The target is the Transcription regulator PadR N-terminal domain-containing protein.

Target sequence: MAQQEALAADLLRGHTDTIVLGVLRGGDRYGFEIFKTIRDATGGAHEIKEATLYATYRRLEKDGLVEAYWGDETQGGRRKYYRITDAGRAVYRSNVATWVATRRVIDSLLNLTETSERGADR

Starting minibinder sequence: SSPEREEAFLNLLDEIRKDGGPDAFLDALAEVKKNPELKKEYKAVLNENEDIVMMMAADGHPENALFYYFVNGTLSKKDKEAIEKIKKARAQ

Modelled complex:
């Protein structure tokens, strides 16, 4: 359980940018709203830490993949909303395509443990 | 900042805002009062990440800002009153 949980965390770490961009493809959101969307989508089974997401938003903005604007004033001040840019949409598509291709390779290699005629002929 | 300093910052925010309520925040305050080197380290990582500290405070984590002001020596009267309310909540 602990080893499987640590391995899953490693896999998710490589996709945090893509996950955040994916949420923002569905509409502009502020930081806590993005966190809640991700947490709800996983049913709480594995959580990216909230502060890690804020560090991710900062990096995505610095890289031009999202842009920010200030929303209406509230009791605690203005909330910072994020909007995905055209560059962010392109990175999202590329990352998803890379994941799909990588998953296909891994699936094929795992299935190569069967005695198939392709592998047997050397 | 370095990967090591970012990790320290993220761990600090997790420690002071744990969903365990006000005890985690007050315990962290007590710890830095007793340990000047820890206070110096926390001050450095919080100052490097002030933008995240304040965004999260505005998004429902005011304890982040209170801790930031404490280690910087810039607590206002309102901030001190807010900390006293947190202490009273733990006592009840």
């Amino acid at each position: 359980m602990a080893q499987q949980e640590a391995l899953a965390a490693d896999l998710l770490r490589g996709h945090t940018d893509t996950i955040v961009l994916g949420v923002l493809r569905g509409g502009d959101r502020y930081g806590f709203e993005i966190f809640k969307t991700i947490r709800d989508a996983t049913g709480g089974a594995h959580e990216i830490k909230e502060a890690t997401l804020y560090a991710t938003y900062r990096r995505l903005e610095k890289d031009g993949l999202v842009e920010a604007y200030w929303g209406d004033e509230t009791q605690g001040g203005r909330r910072k909303y994020y909007r995905i840019t055209d560059a962010g949409r392109a990175v999202y598509r590329s990352n998803v395509a890379t994941w799909v291709a990588t998953r296909r390779v891994i699936d094929s290699l795992l299935n190569l443990t069967e005695t198939s005629e392709r592998g047997a002929d050397r | 900042s370095s990967p090591e300093r970012e990790e320290a910052f993220l761990n600090l925010l997790d420690e002071i805002r744990k969903d365990g309520g006000p005890d985690a925040f007050l315990d962290a305050l007590a710890e830095v009062k007793k340990n000047p080197e820890l206070k110096k380290e926390y001050k450095a990582v919080l100052n490097e990440n002030e933008d995240i500290v304040m965004m999260m405070a505005a998004d429902g984590h005011p304890e982040n800002a209170l801790f930031y002001y404490f280690v910087n020596g810039t607590l206002s009267k309102k901030d001190k009153e807010a900390i006293e309310k947190i202490k009273k909540a733990r006592a009840q």

All structures and effects described here are computed, and none rests on an experimental measurement.

## Design 1

The starting binder is the first parent, the best design so far against which a variant is compared. Asp51Glu + Ile52Val + Met56Ala alters its helix 3, where Asp51 forms a salt bridge with target Arg58, Ile52 rests on target Tyr54, Ala55 and Arg58, and Met56 covers target Glu50, Ala51 and Tyr54. Predicted affinity is much lower, and the parent is kept. No reliable pose emerges, possibly because the shorter side chains leave a gap around target Tyr54.

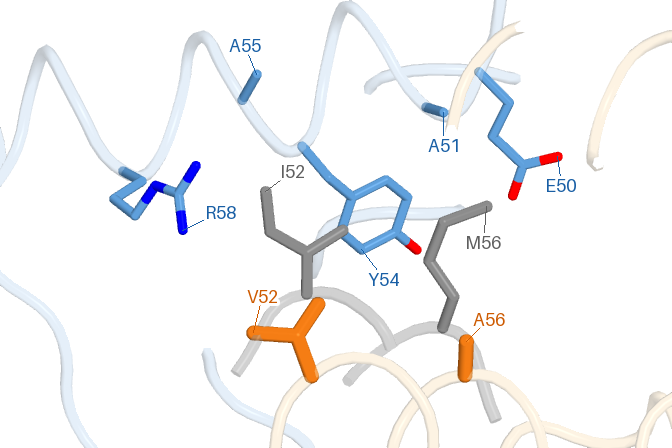
Ile52Val and Met56Ala overlaid on the parent's pose, with old side chains gray, new ones orange and target residues, including Ala51, Tyr54 and Arg58, blue. The close-ups each come from a single predicted structure, whose polar contacts are dashed; the text follows the consensus of the predictions, so the two can differ.

## Design 2

In Met55Asp + Asp59Asn + Phe70Tyr, the original Met55 lies against target Tyr54 and Lys80, while Phe70 has no stable target contact. Binder Asp59 touches target Tyr30, Phe32 and Tyr54, hydrogen bonding to Tyr54 and the Phe32 backbone. The predicted effect is strongly negative. The binder's placement becomes uncertain, so no single mutation can be blamed.

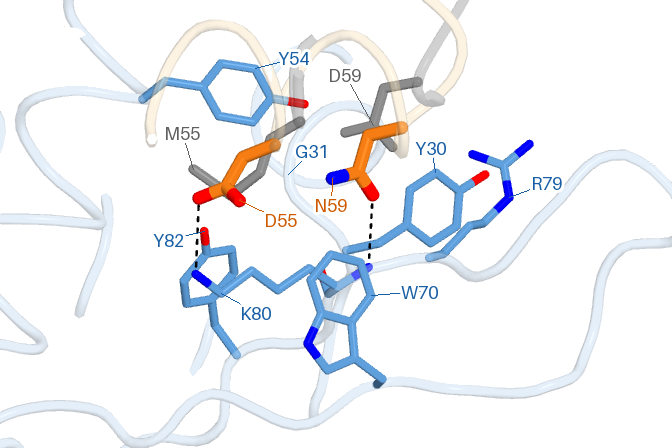
Asp59Asn and Met55Asp with target residues including Tyr30, Tyr54 and Lys80.

## Design 3

Leu10Asp + Arg17Ala + His61Arg replaces a leucine touching target Ala51 and Thr52, along with two partners of target Glu50: salt-bridged Arg17 and hydrogen-bonded His61. This design is predicted to bind worse. Binder Asp10 hydrogen bonds to target Thr52, and both it and binder Phe9 touch target Ala51. Binder Arg61 takes over the salt bridge that Ala17 cannot make. These contacts may not repay the loss of the leucine's nonpolar surface.

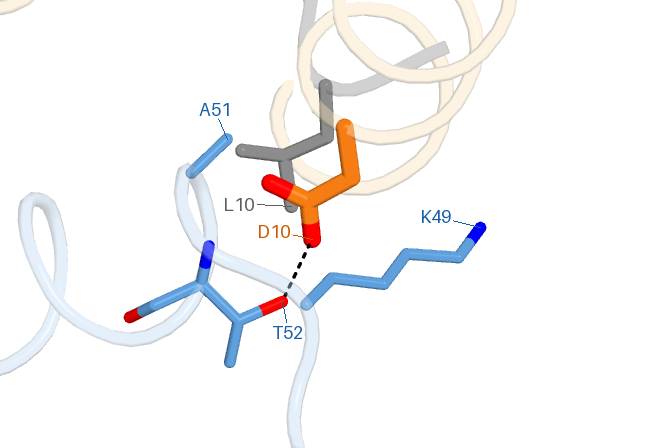
Leu10Asp beside target Lys49, Ala51 and Thr52.

## Design 4

Ile52Val + Asp59Ser shortens two binder side chains that meet target Tyr54. The pair is predicted to diminish binding sharply, and the complex is poorly defined. Valine offers less packing surface, and serine may be too short to reproduce the aspartate's hydrogen bonds.

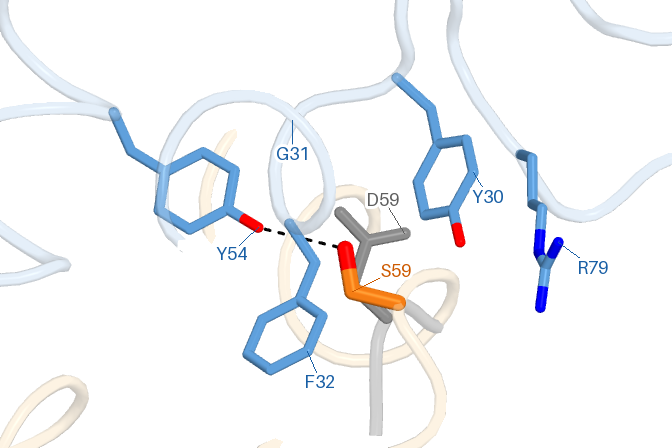
Asp59Ser with target residues including Tyr30, Phe32 and Tyr54.

## Design 5

Asp51Trp + Met55Leu changes the salt-bridge partner of target Arg58 and the methionine against target Tyr54 and Lys80. Predicted affinity is far lower, with no dependable pose. Tryptophan cannot supply the negative charge, and branched leucine may fit less well than flexible methionine.

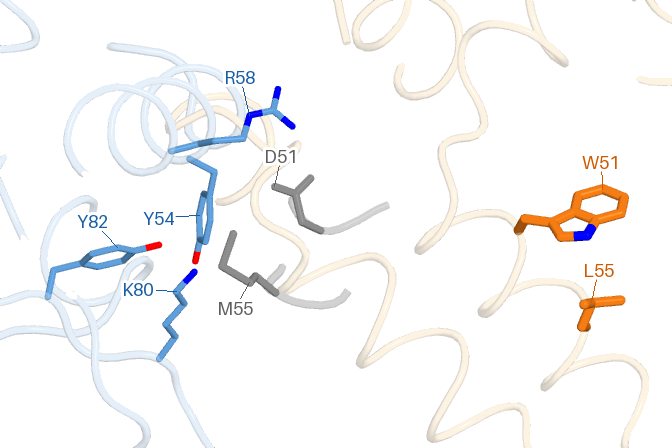
Met55Leu and Asp51Trp overlaid on the parent's pose near target Tyr54, Arg58, Lys80 and Tyr82.

## Design 6

Asn11Tyr + Met56Leu replaces an asparagine that only grazes target Lys49 and the methionine spanning target Glu50, Ala51 and Tyr54. The variant is predicted to bind much worse and cannot be placed reliably. Methionine's reach may matter here, although the bulky tyrosine could also interfere.

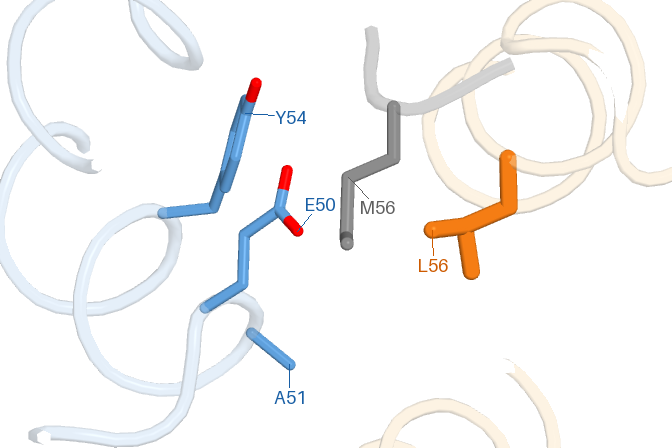
Met56Leu overlaid on the parent's pose beside target Glu50, Ala51 and Tyr54.

## Design 7

Pro22Leu + Val32Ile + Met55Gln changes two helix 2 residues without lasting target contacts and the methionine on target Tyr54 and Lys80. The predicted effect is negative. Binder Gln55 keeps that packing and hydrogen bonds to target Tyr82. Binder Glu6 pairs with target Arg58, binder Arg17 leans on target Glu50, and binder Asp14 comes close to that same glutamate. Repulsion between these two acids, or altered helix 2 packing, may outweigh the gains.

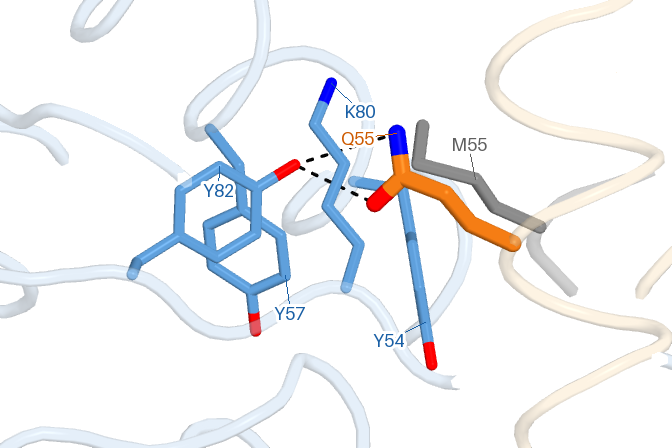
Met55Gln among target Tyr54, Tyr57, Lys80 and Tyr82.

## Design 8

Met56Leu + Asp59Gly alters the methionine over target Ala51 and the aspartate bonded to target Phe32 and Tyr54. Predicted affinity is much lower, and no clear binding mode remains. Glycine has no side chain to make those bonds and may also loosen helix 3.

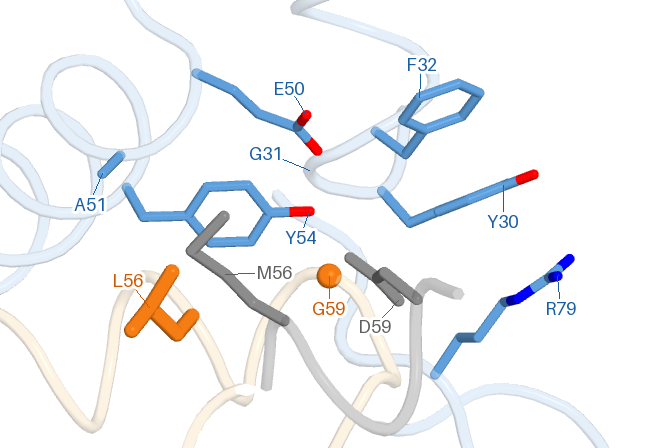
Asp59Gly and Met56Leu overlaid on the parent's pose, with target residues including Phe32, Ala51 and Tyr54.

## Design 9

In Leu10Ile + Asn49Val, the original leucine contacts target Ala51 and Thr52, and the asparagine hydrogen bonds to target Arg58. The mutations are predicted to diminish binding greatly, leaving the pose uncertain. Valine's inability to make that side-chain bond is a plausible cause, but isoleucine's shape may contribute.

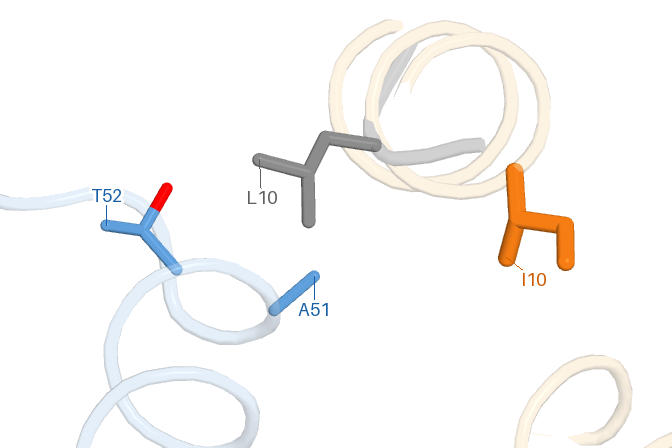
Leu10Ile overlaid on the parent's pose beside target Ala51 and Thr52.

## Design 10

Asn49Ile + Ile52Pro changes two binder residues that meet target Arg58, by hydrogen bonding and packing respectively. The predicted effect is large and negative, with no well-defined complex. Proline probably distorts helix 3, and isoleucine cannot replace the asparagine's polar contact.

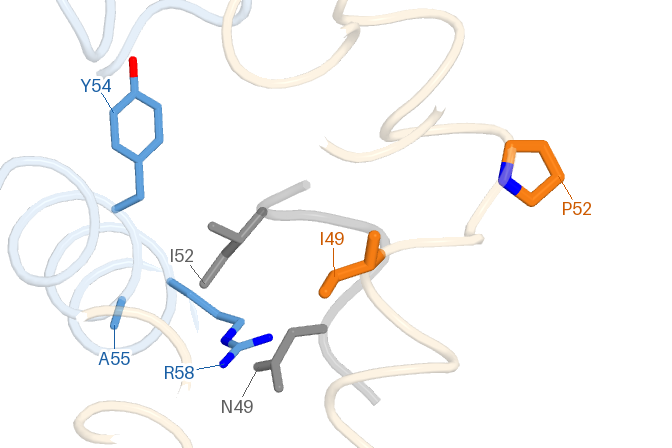
Ile52Pro and Asn49Ile overlaid on the parent's pose near target Tyr54, Ala55 and Arg58.

## Design 11

Leu13Phe + Ile52Val + Ala58Gly replaces a leucine on target Ala51, the isoleucine on target Tyr54, Ala55 and Arg58, and an alanine brushing target Gly76 and Arg79. This design is predicted to bind far worse, and its contacts are unreliable. Ile52Val again accompanies a large loss, suggesting that the full isoleucine is useful, though none of these designs isolates it.

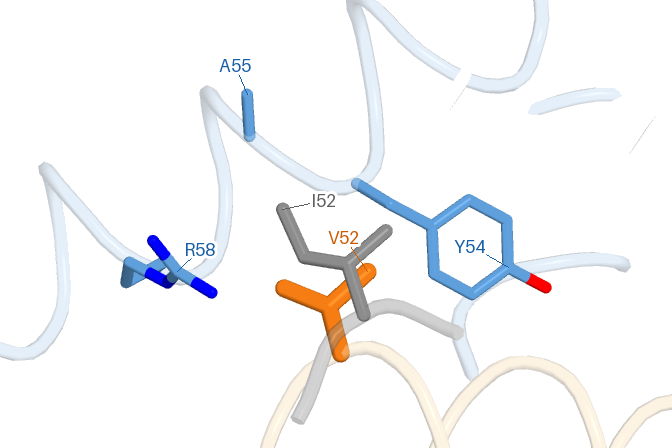
Ile52Val with target Tyr54, Ala55 and Arg58.

## Design 12

Asn49Trp + Ile52Met + Met55Phe reworks the helix 3 face that meets target Tyr54, Ala55, Arg58 and Lys80. Predicted affinity is far lower. The binder finds no convincing position, perhaps because the aromatic rings crowd a surface suited to slimmer side chains.

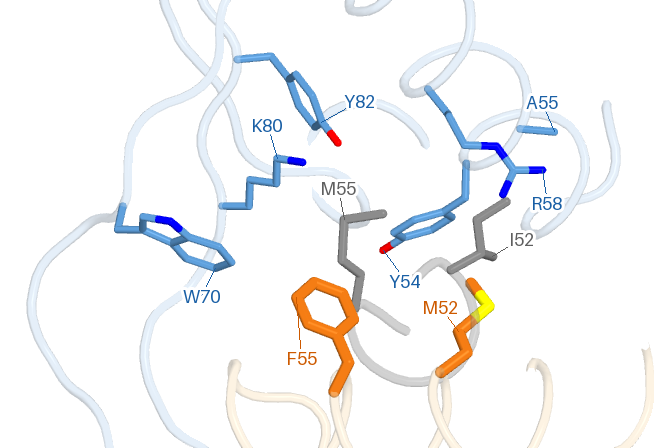
Met55Phe and Ile52Met overlaid on the parent's pose, with target residues including Tyr54, Arg58 and Lys80.

## Design 13

Met56Ala + His61Asp + Tyr69Arg changes two binder residues touching target Glu50 and a helix 4 tyrosine with no stable target contact. The predicted effect is strongly negative, and the pose is unresolved. Alanine likely sacrifices packing, while aspartate could repel the target glutamate.

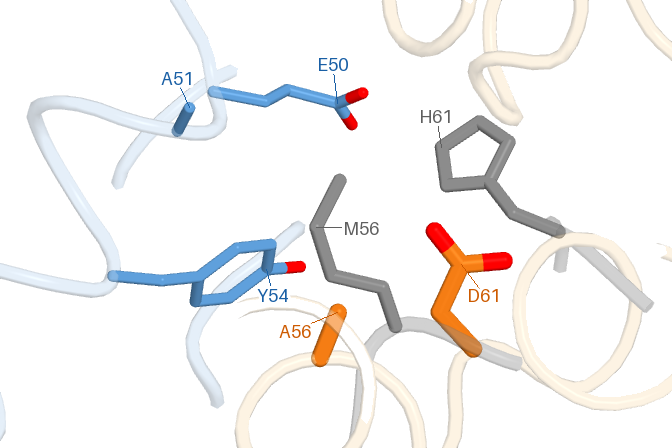
Met56Ala and His61Asp with target Glu50, Ala51 and Tyr54.

## Design 14

Asp19Asn + Asp59Asn neutralizes two binder acids: Asp19, in a loop without persistent target contact, and Asp59, bonded to target Tyr54 and the Phe32 backbone. The pair is predicted to diminish binding severely, with no trustworthy pose. Position 59 is the likelier cause, since an amide is a weaker hydrogen-bond acceptor than a carboxylate despite its similar size.

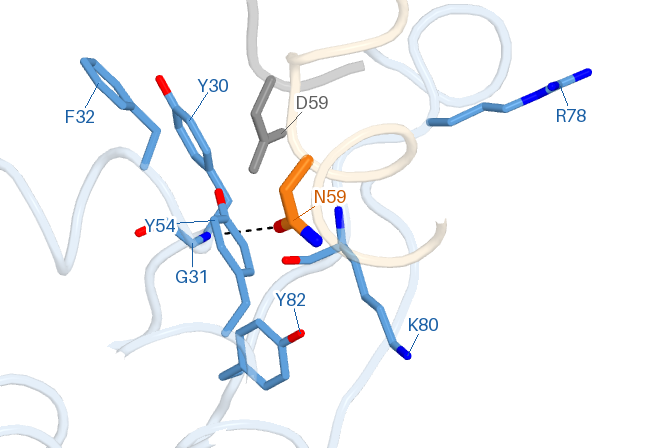
Asp59Asn with target residues including Tyr30, Phe32 and Tyr54.

## Design 15

Met55Gln + Phe70Tyr, still on the starting binder, changes the methionine against target Tyr54 and Lys80 and a helix 4 residue lacking stable target contact. Predicted affinity is much higher, and this design becomes the parent. Binder Gln55 retains the packing and both touches and hydrogen bonds to target Tyr82, while binder Tyr70 gains no contact.

Glutamine appears to suit this site by combining methionine's reach with a polar tip. However, it also occurs in the unfavorable design 7, so either the helix 2 mutations mask its benefit there or Tyr70 contributes indirectly here.

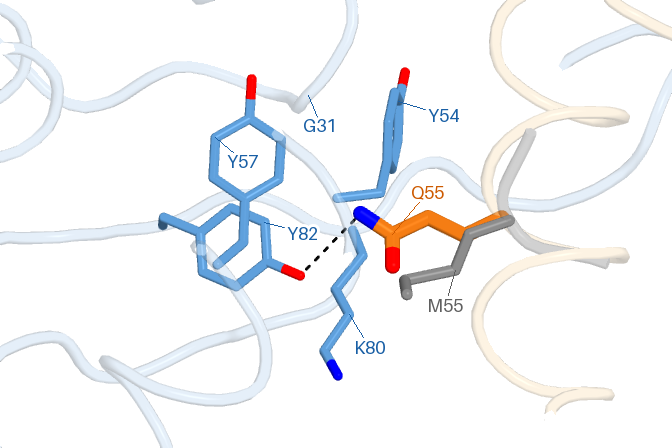
Met55Gln with target residues including Tyr54, Lys80 and Tyr82.

## Design 16

Asp51Ile + Gln55Leu replaces the new parent's polar partners for target Arg58 and Tyr82. The variant is predicted to bind much worse and has no settled pose. Nonpolar side chains can form neither the salt bridge nor the hydrogen bond, which plausibly explains the loss.

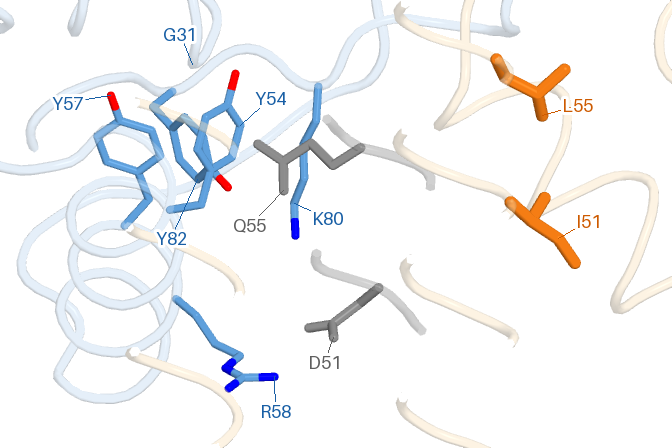
Gln55Leu and Asp51Ile overlaid on the parent's pose, with target residues including Tyr54, Arg58 and Tyr82.

## Design 17

In Pro3Glu + Leu10Val + Lys40Glu, only the original leucine has steady contacts, with target Ala51 and Thr52. The combination is predicted to boost binding and becomes the parent. Binder Val10 touches target Lys49 and Ala51, binder Asn11 gains a hydrogen bond to target Lys49, and binder Glu6 meets target Ala55. The smaller valine may let helix 1 settle more snugly. Neither new glutamate makes lasting target contact, but their charge could favor this largely basic site, so the credit cannot be divided.

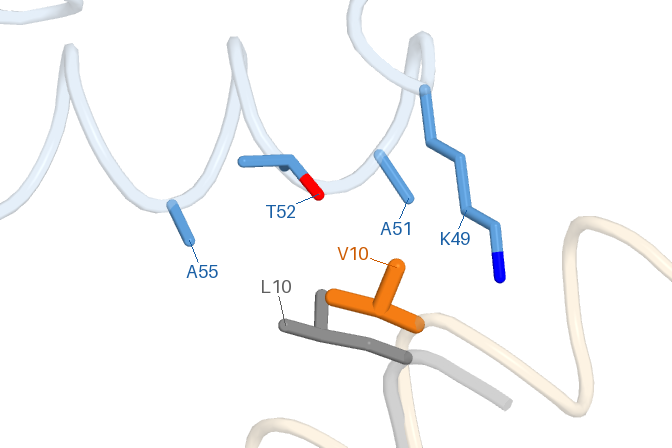
Leu10Val beside target Lys49, Ala51, Thr52 and Ala55.

## Design 18

Pro22Leu + His61Arg changes a helix 2 proline without stable target contact and the histidine bonded to target Glu50. The predicted effect is strongly negative. Binder Arg61 forms a salt bridge with target Glu50 and touches target Phe32, but binder Met56 loses contact with target Ala51. Arginine may disturb nearby packing, or the proline may support the fold. Each mutation also appears in an earlier unfavorable design.

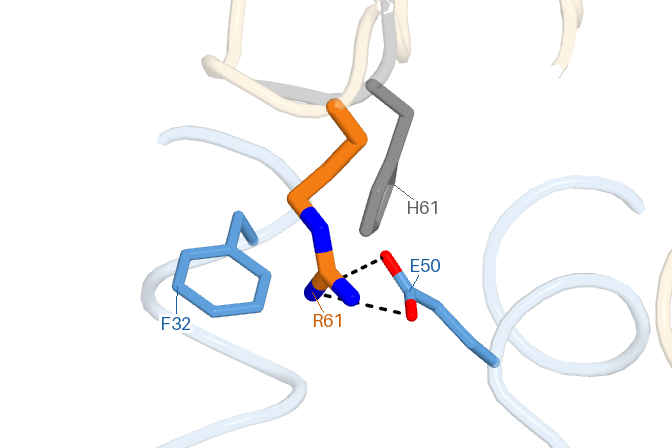
His61Arg beside target Phe32 and Glu50.

## Design 19

Val10Leu + Asn11Asp replaces the valine against target Lys49 and Ala51 and the asparagine bonded to that lysine. Predicted affinity is much lower. Binder Asp11 makes a salt bridge with target Lys49 and binder Leu10 returns to target Ala51 and Thr52, but binder Glu6 leaves target Ala55. Leucine may undo the seating of helix 1, and the ion pair may not repay the cost of shedding water.

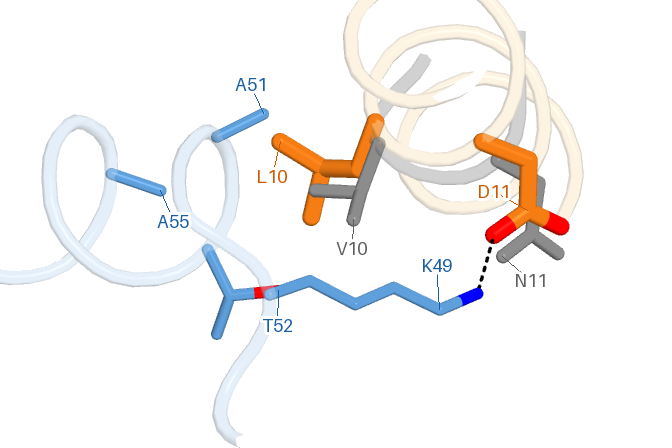
Val10Leu and Asn11Asp beside target Lys49, Ala51, Thr52 and Ala55.

## What the predictions favor

Design 17 ranks highest and is predicted to bind far better than the starting binder. It carries Pro3Glu + Leu10Val + Lys40Glu + Met55Gln + Phe70Tyr.

Final sequence: SSEEREEAFVNLLDEIRKDGGPDAFLDALAEVKKNPELKEEYKAVLNENEDIVMQMAADGHPENALFYYYVNGTLSKKDKEAIEKIKKARAQ

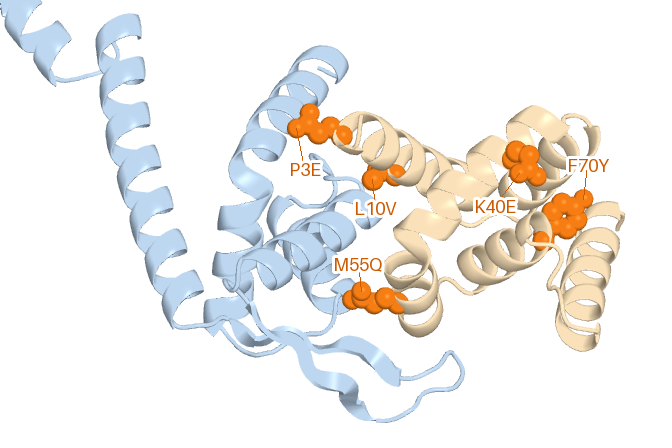
The final complex, with the target pale blue, the binder pale orange and side chains that differ from the start as orange spheres.

Because every variant combines mutations, preferences at single positions are inferences. The predictions favor a binder whose helix 3 fits closely around target Tyr54. Binder Ile52 and Met56 supply nonpolar packing, Asp59 offers a carboxylate to target Tyr54 and the Phe32 backbone, and Gln55 extends a slender, neutral polar side chain to target Tyr82.

Around this core, binder Asn49 and Asp51 provide a hydrogen bond and a negative charge for target Arg58, while binder Arg17 and His61 engage target Glu50. On helix 1, the favored arrangement places compact Val10 and aliphatic Leu13 against target Ala51, with neutral Asn11 bonded to target Lys49.

The predictions argue against shortening or reshaping binder residues 52 and 56, removing the acid at 59, putting hydrophobic residues at 49 or 51, and using leucine, phenylalanine or aspartate at 55. Proline or glycine within helix 3 and leucine at 22 also accompany losses. So do new salt bridges from positions 11 and 61, which suggests that preserving the close fit matters more than adding charge pairs.